A cysteine lay at the heart of the site on R-phycoerythrin subunit beta (cpeB) from Prochlorococcus marinus subsp. pastoris, near the end of a helix bearing both acidic and nonpolar side chains. The binder, a 119-residue nanobody, covered this helix, its neighbours and an adjoining loop. All structures and effects described here came from computational prediction, not measurement.

Target sequence: MTVSKSNQILSNDRDLENISNKNIEDIKEFINTANSRLDAIDSITNNSHAIAADAVTAMICENQDSVNTKISLDTTNKMSVCLRDGEIILRIVSYLLISDDESVLSKNCLKDLKNTYLALGVPLKNAIRVFELMRDATISDLKSTVNSMKGEKEFLSDLISNTEFQFERIINLLR

Starting nanobody: QLQLVESGGGLVQPGGSLRLSCEASGFTFSSYTMGWYRQAPGKQRELVAFISTGGSTNYADSVKGRFTISRDNAKNTVYLQMNSLRPEDTAIYYCATYTWKGYTLFDYWGKGTPVTVSS

The predicted pose of the binder on its target:
Amino acid sequence: MTVSKSNQILSNDRDLENISNKNIEDIKEFINTANSRLDAIDSITNNSHAIAADAVTAMICENQDSVNTKISLDTTNKMSVCLRDGEIILRIVSYLLISDDESVLSKNCLKDLKNTYLALGVPLKNAIRVFELMRDATISDLKSTVNSMKGEKEFLSDLISNTEFQFERIINLLR
Amino acid sequence: QLQLVESGGGLVQPGGSLRLSCEASGFTFSSYTMGWYRQAPGKQRELVAFISTGGSTNYADSVKGRFTISRDNAKNTVYLQMNSLRPEDTAIYYCATYTWKGYTLFDYWGKGTPVTVSS
Repeated sequence: MTVSKSNQILSNDRDLENISNKNIEDIKEFINTANSRLDAIDSITNNSHAIAADAVTAMICENQDSVNTKISLDTTNKMSVCLRDGEIILRIVSYLLISDDESVLSKNCLKDLKNTYLALGVPLKNAIRVFELMRDATISDLKSTVNSMKGEKEFLSDLISNTEFQFERIINLLR
Repeated sequence: QLQLVESGGGLVQPGGSLRLSCEASGFTFSSYTMGWYRQAPGKQRELVAFISTGGSTNYADSVKGRFTISRDNAKNTVYLQMNSLRPEDTAIYYCATYTWKGYTLFDYWGKGTPVTVSS
């Protein structure tokens, strides 16, 4: 979305003899929106390990036997794969929040995720739950970041909806 | 080194309330999922509640609706508000976290604070 809008605005600017006040206002609106998106992306990217790690920990805690609190090395090794992939997924979602370029989601990039988890013994149910928790944590991070920007609430609503959409697409790769 | 110190335990009558606190030091508290666990005499330790860095919470079925976990990142403290206490809630309550250093999972535990629910 952002890349498409910037290309459209720049195309209008190439007709310099006919630039109108409307085109100037469109450029100002794009810059304000781009700054807010960049700040949100910076926050998600900077927090990617923390978001993914917290989601994996929360999933592990949700599945703990109430009478056994020890986490096995086997579980730790399998879920560390989800942690590494979670960081990659957060970078992909961050990119999509800016560009809406679906080619990054091509099956060549993520097409083997389900088969990889099956081969490694990562339970798909657990991986799905981790990604759901990451979605929720990412939305919480976006709310905190945009509120500190004193920005537009309509922008936040669109950002949340796009985040939910992108996570649902990624989660469906495991279904 | 990460350290966890629980407080707020004590003796309380059935139906009463207590608020447990766990103060954390030696780490950036806001980056950790925090949990409360309990161990009754002669029993194995069990999960009571946990809270993620983003505020997502989960509770054991036995405490749902009666206990509330919360966190104050500015004070590096996690709380457990325990209402409508029952004698079966009698236990030593532990604050704990499972944390990733890179891709290796570690667990850290406090020394515990005893809670007795008795007439």

Residues are numbered sequentially along each chain, not by an antibody scheme. Each step was made on the current lead and compared with it.

## Step 1: T33A+K101E

In CDR1, binder T33 hydrogen-bonded to target D54 and rested against T57, while K101 in CDR3 had no steady partner. The variant ranked far worse and was dropped. It could not be placed reliably on the target, so its contacts were unknown. Losing the threonine was the likelier cause, although the changes were not separated.

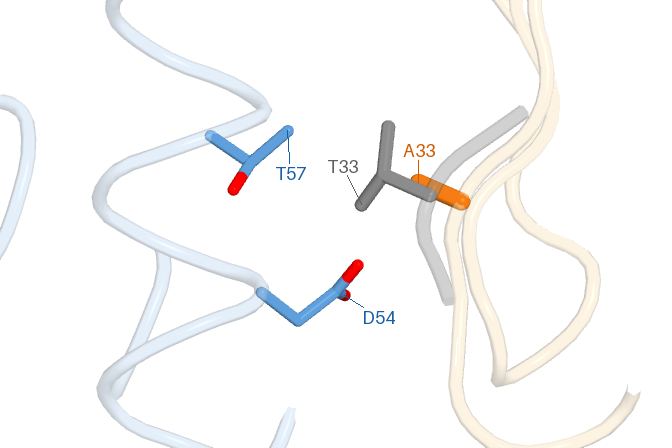
T33A beside target D54 and T57, with the old side chain gray, the new one orange and target residues blue. Each close-up shows one of several predicted models, with close polar atoms joined by dashes; a bond that most other predictions lack is treated as absent in the text.

## Step 2: F50W+S56L

In CDR2, F50 lay against target A58, C61 and E62, and S56 made no lasting contact. Computed binding went up sharply, making this the current lead. W50 kept target A58 and C61, reached L133 and hydrogen-bonded to E62, while L56 settled against target D136 and A137. The indole offered a donor that phenylalanine lacks, and both side chains probably buried more surface, but neither could be credited alone.

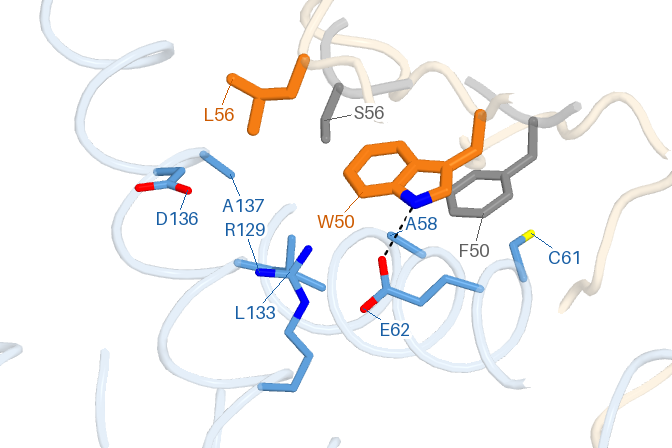
F50W+S56L among target A58, C61, E62, L133, D136 and A137.

## Step 3: G54K+L56H

Binder G54 only grazed target D54 and S140, and L56 covered target D136 and A137. Replacing both was predicted to be harmful, so the current lead stood. K54 met target A137 and formed a salt bridge with D141, while H56 shifted to target L133. The added charge pair apparently could not offset the loss of leucine's fit.

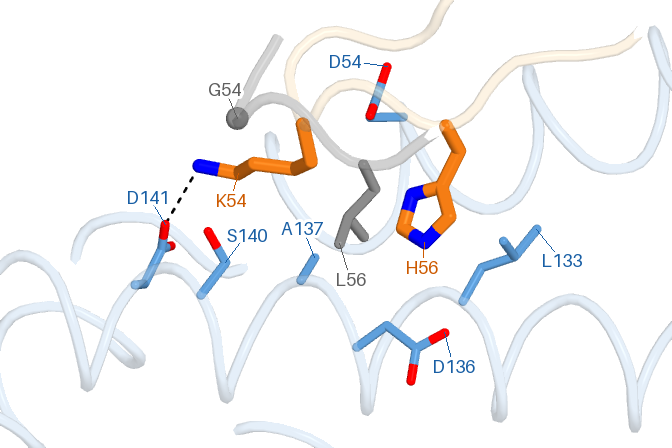
G54K+L56H near target L133, D136, A137 and D141.

## Step 4: W50F+L56Y+K101E

Binder W50 spanned target A58, C61, E62 and L133, L56 touched target D136 and A137, and K101 remained unengaged. The combination ranked slightly worse and was set aside. F50 lost the hydrogen bond to target E62 and the contact with L133. Y56 left the leucine's patch but touched target L133 and bonded to E62 and R129, perhaps partly compensating. E101 found no partner, and so mild a decline pointed further toward T33A as the problem in step 1.

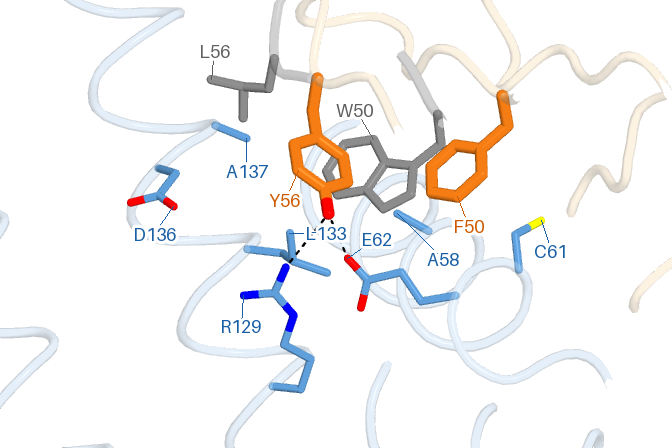
W50F+L56Y with target A58, C61, E62, R129 and L133.

## Step 5: G35A

G35 in CDR1 had no regular contact with the target. Adding a methyl group left computed binding about level, and glycine stayed. A35 touched target C61, but binder Y37 and W50 no longer packed against that cysteine, suggesting that contact had merely been redistributed.

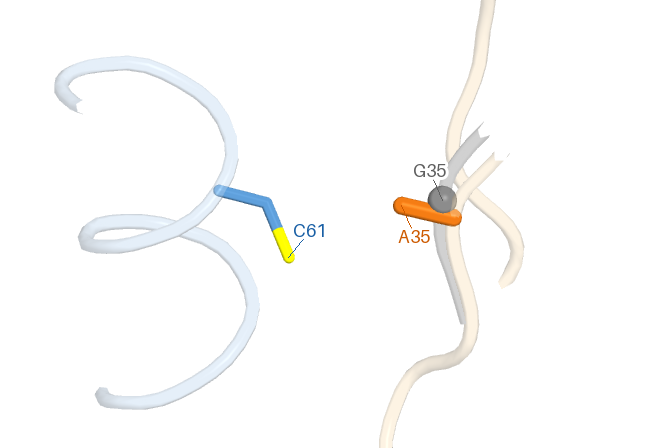
G35A next to target C61.

## Step 6: D107E

D107 in CDR3 just reached I71 in the target's loop. With glutamate, the design ranked about the same and did not replace the current lead. The longer side chain hydrogen-bonded to target Q64 and the I71 backbone, and lay against V67 and I71. Losses elsewhere, including binder L105's contact with I71, may have cancelled the gain.

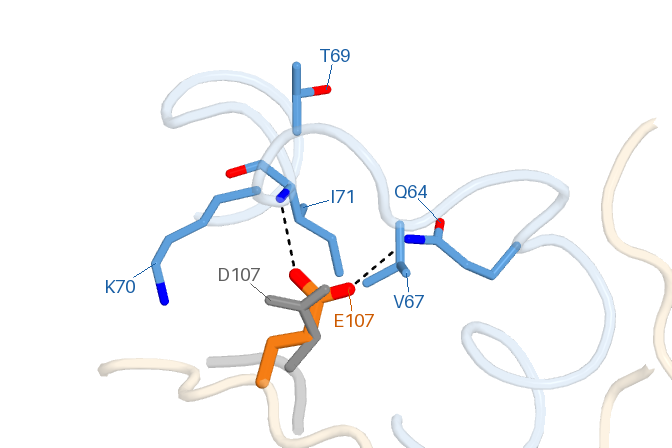
D107E alongside target Q64, V67, T69, K70 and I71.

## Step 7: S52V+G54R+D107E

All three binder residues made only glancing contact: S52 with target D54, G54 with D54 and S140, and D107 with I71. This design was predicted to bind more tightly and became the current lead.

V52 pressed against target D54. R54 lay along target N47 and A50, formed a salt bridge with D141 and bonded to D54 through its own backbone. E107 again bonded to the target's loop, while binder T33 switched its hydrogen bonding from target D54 to T57. Filling loosely occupied space plausibly helped, though D107E alone had made little difference.

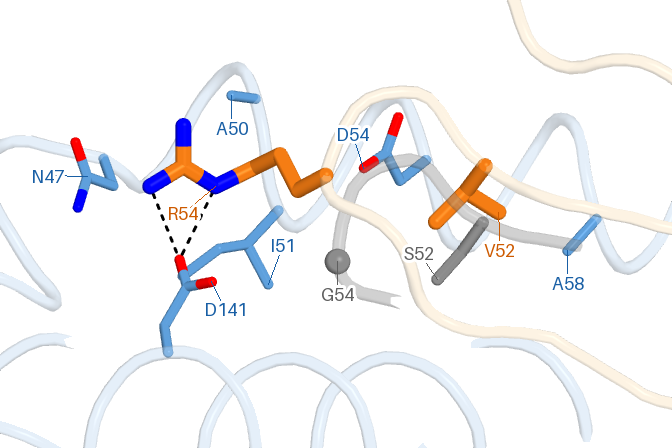
S52V+G54R with target N47, A50, D54 and D141.

## Step 8: G35A+V52T

Binder G35 now brushed target C61, and V52 rested on target D54. The pair of changes was predicted to be harmless but offered no advantage, and was not kept. A35 again took up contact with target C61 as W50 lost it. T52 preserved valine's contact, probably because the two have a similar branched shape.

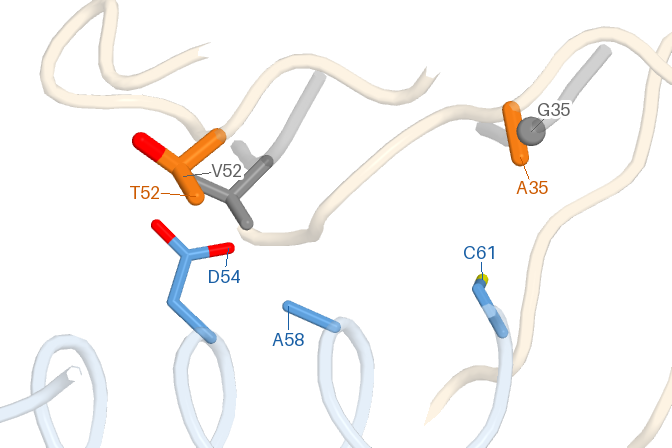
G35A+V52T near target D54, A58 and C61.

## Step 9: F27S+R54G+Y108H

Binder F27 and Y108 had no steady target partners, whereas R54 engaged target N47, A50, D54 and D141. Computed binding hardly moved, and the current lead was retained. S27 and H108 stayed unengaged, and G54 kept only the backbone hydrogen bond to target D54. Unless the other changes masked a loss, the arginine's salt bridge contributed little, as is common for charge pairs exposed to water.

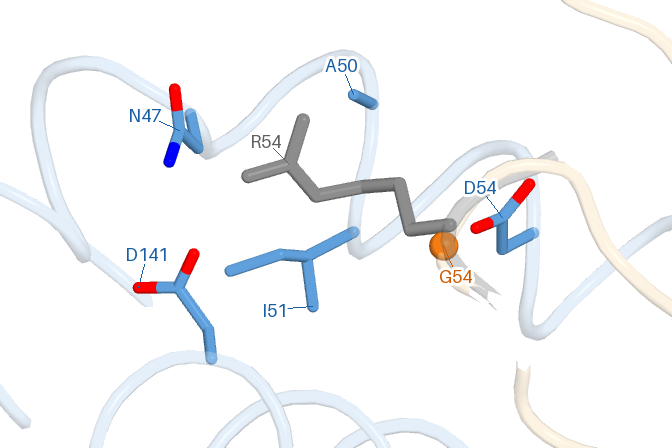
R54G beside target N47, A50, D54 and D141.

## Step 10: V52T

Binder V52, which leaned on target D54, was now changed alone. The ranking was essentially unchanged, and valine remained. T52 held the same contact, while binder T33 traded its bond to target T57 for bonding to D54. The position seemed to accept a hydroxyl as readily as a methyl group.

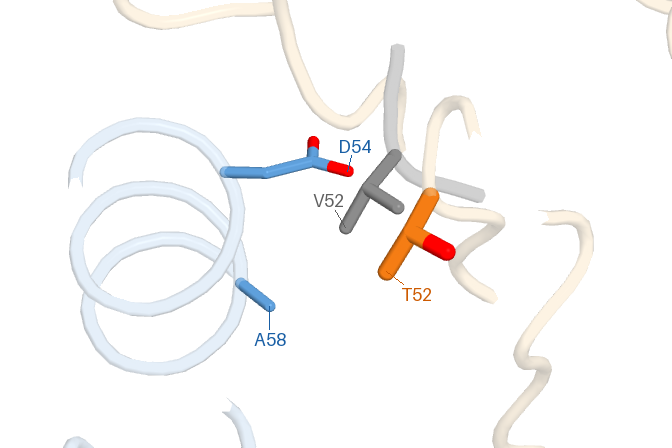
V52T with target D54 and A58.

## Step 11: W100Y

W100 in CDR3 occupied a largely nonpolar patch formed by target A53, V56, T57, M79, S80 and L83. The tyrosine variant was predicted to bind about as well, but was not carried forward. Y100 gave up target M79 and S80 and kept the rest, while framework R45 gained hydrogen bonds to the target's loop. A smaller aromatic ring apparently covered enough of the patch.

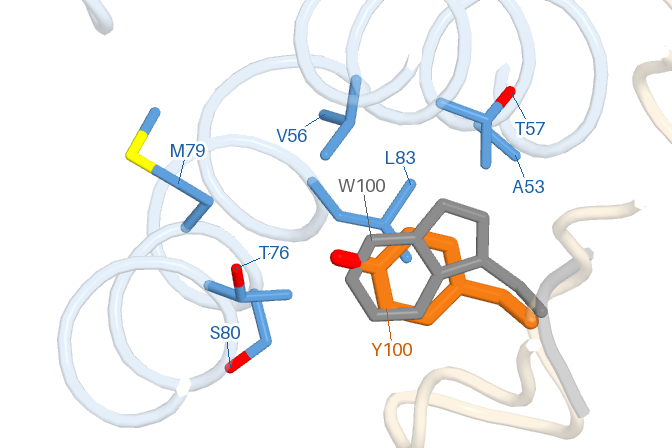
W100Y among target A53, V56, T57, M79, S80 and L83.

## Step 12: T97A

T97, at the base of CDR3, made no persistent target contact. Alanine ranked slightly better and entered the current lead. A97 had no partner either, so direct contacts did not explain the gain. Binder W100 acquired a hydrogen bond to target T57 and Y103 reached target S80, possibly reflecting a small adjustment of CDR3.

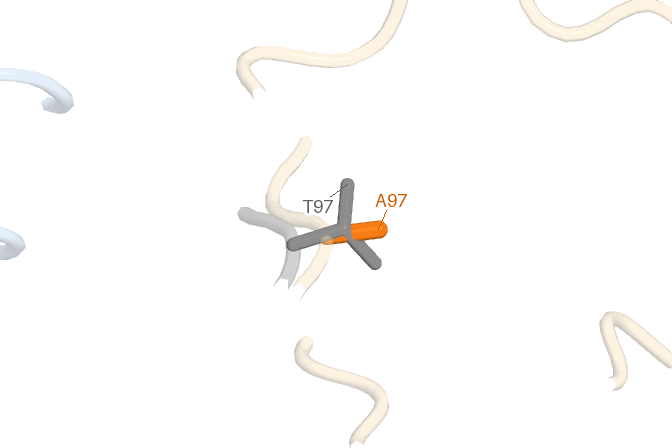
T97A, with no target residue close enough to be drawn.

## Step 13: L56W

Binder L56 still sat against target D136 and A137. With tryptophan there, the nanobody was predicted to bind more weakly, and leucine was kept. W56 touched target D54, A55, L133 and A137 but lost D136. Histidine and tyrosine had also lost D136, and this isolated change supported the inference that a compact aliphatic group fitted better than a ring.

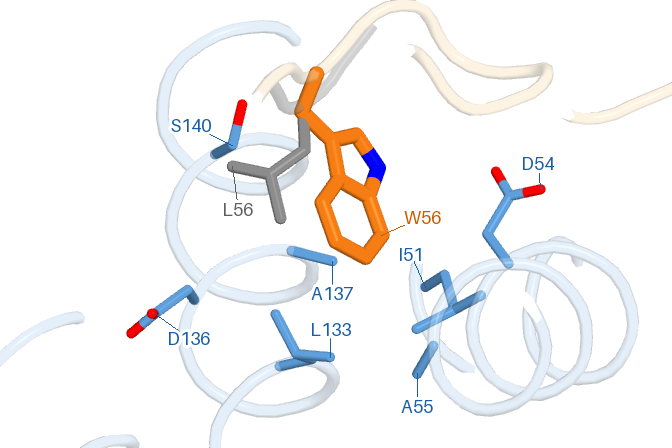
L56W amid target D54, A55, L133, D136 and A137.

## Step 14: L105H

L105 in CDR3 contacted target I60. Histidine was predicted to be neutral and was not adopted. H105 kept target I60 and added T76, while binder W100 lost its bond to target T57. The position appeared to tolerate a more polar side chain without profiting from it.

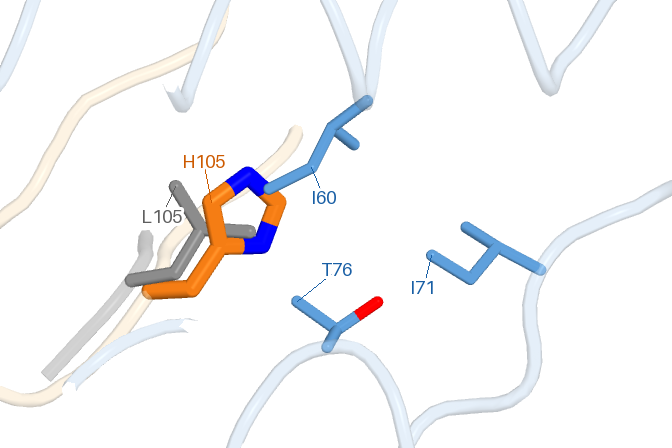
L105H near target I60, I71 and T76.

## The resulting design

The best design came from step 12 and carried F50W+S52V+G54R+S56L+T97A+D107E. It ranked far better than the start, and its interface was predicted with confidence.

Final nanobody: QLQLVESGGGLVQPGGSLRLSCEASGFTFSSYTMGWYRQAPGKQRELVAWIVTRGLTNYADSVKGRFTISRDNAKNTVYLQMNSLRPEDTAIYYCAAYTWKGYTLFEYWGKGTPVTVSS

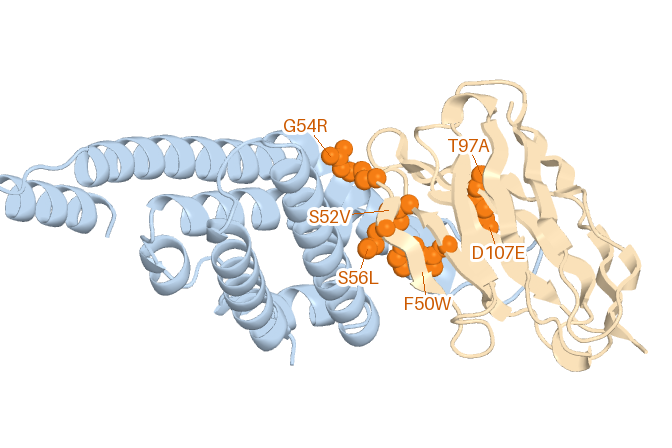
The final complex, with the target pale blue, the binder pale orange and side chains that differ from the start as orange spheres.

## What the target wanted

The predictions favored binder tryptophan at 50, covering target C61 and bonding to E62, together with leucine at 56 against target D136 and A137. They also favored keeping binder T33 beside target T57. A small branched residue, valine or threonine, suited binder position 52, and alanine had a slight edge at 97.

In CDR3, either tryptophan or tyrosine at 100 served the nonpolar patch, and 105 accepted leucine or histidine. Binder Y37 and Y98 near target C61, T53 at target D54 and Y103 at target E87 also carried the interface, but were never varied. Binder R54 and E107 added polar contacts without clear individual benefit.

The predictions argued against rings at binder position 56 and, less directly, against alanine at 33. An extra salt bridge or hydrogen bond was not by itself a reliable sign of better computed binding.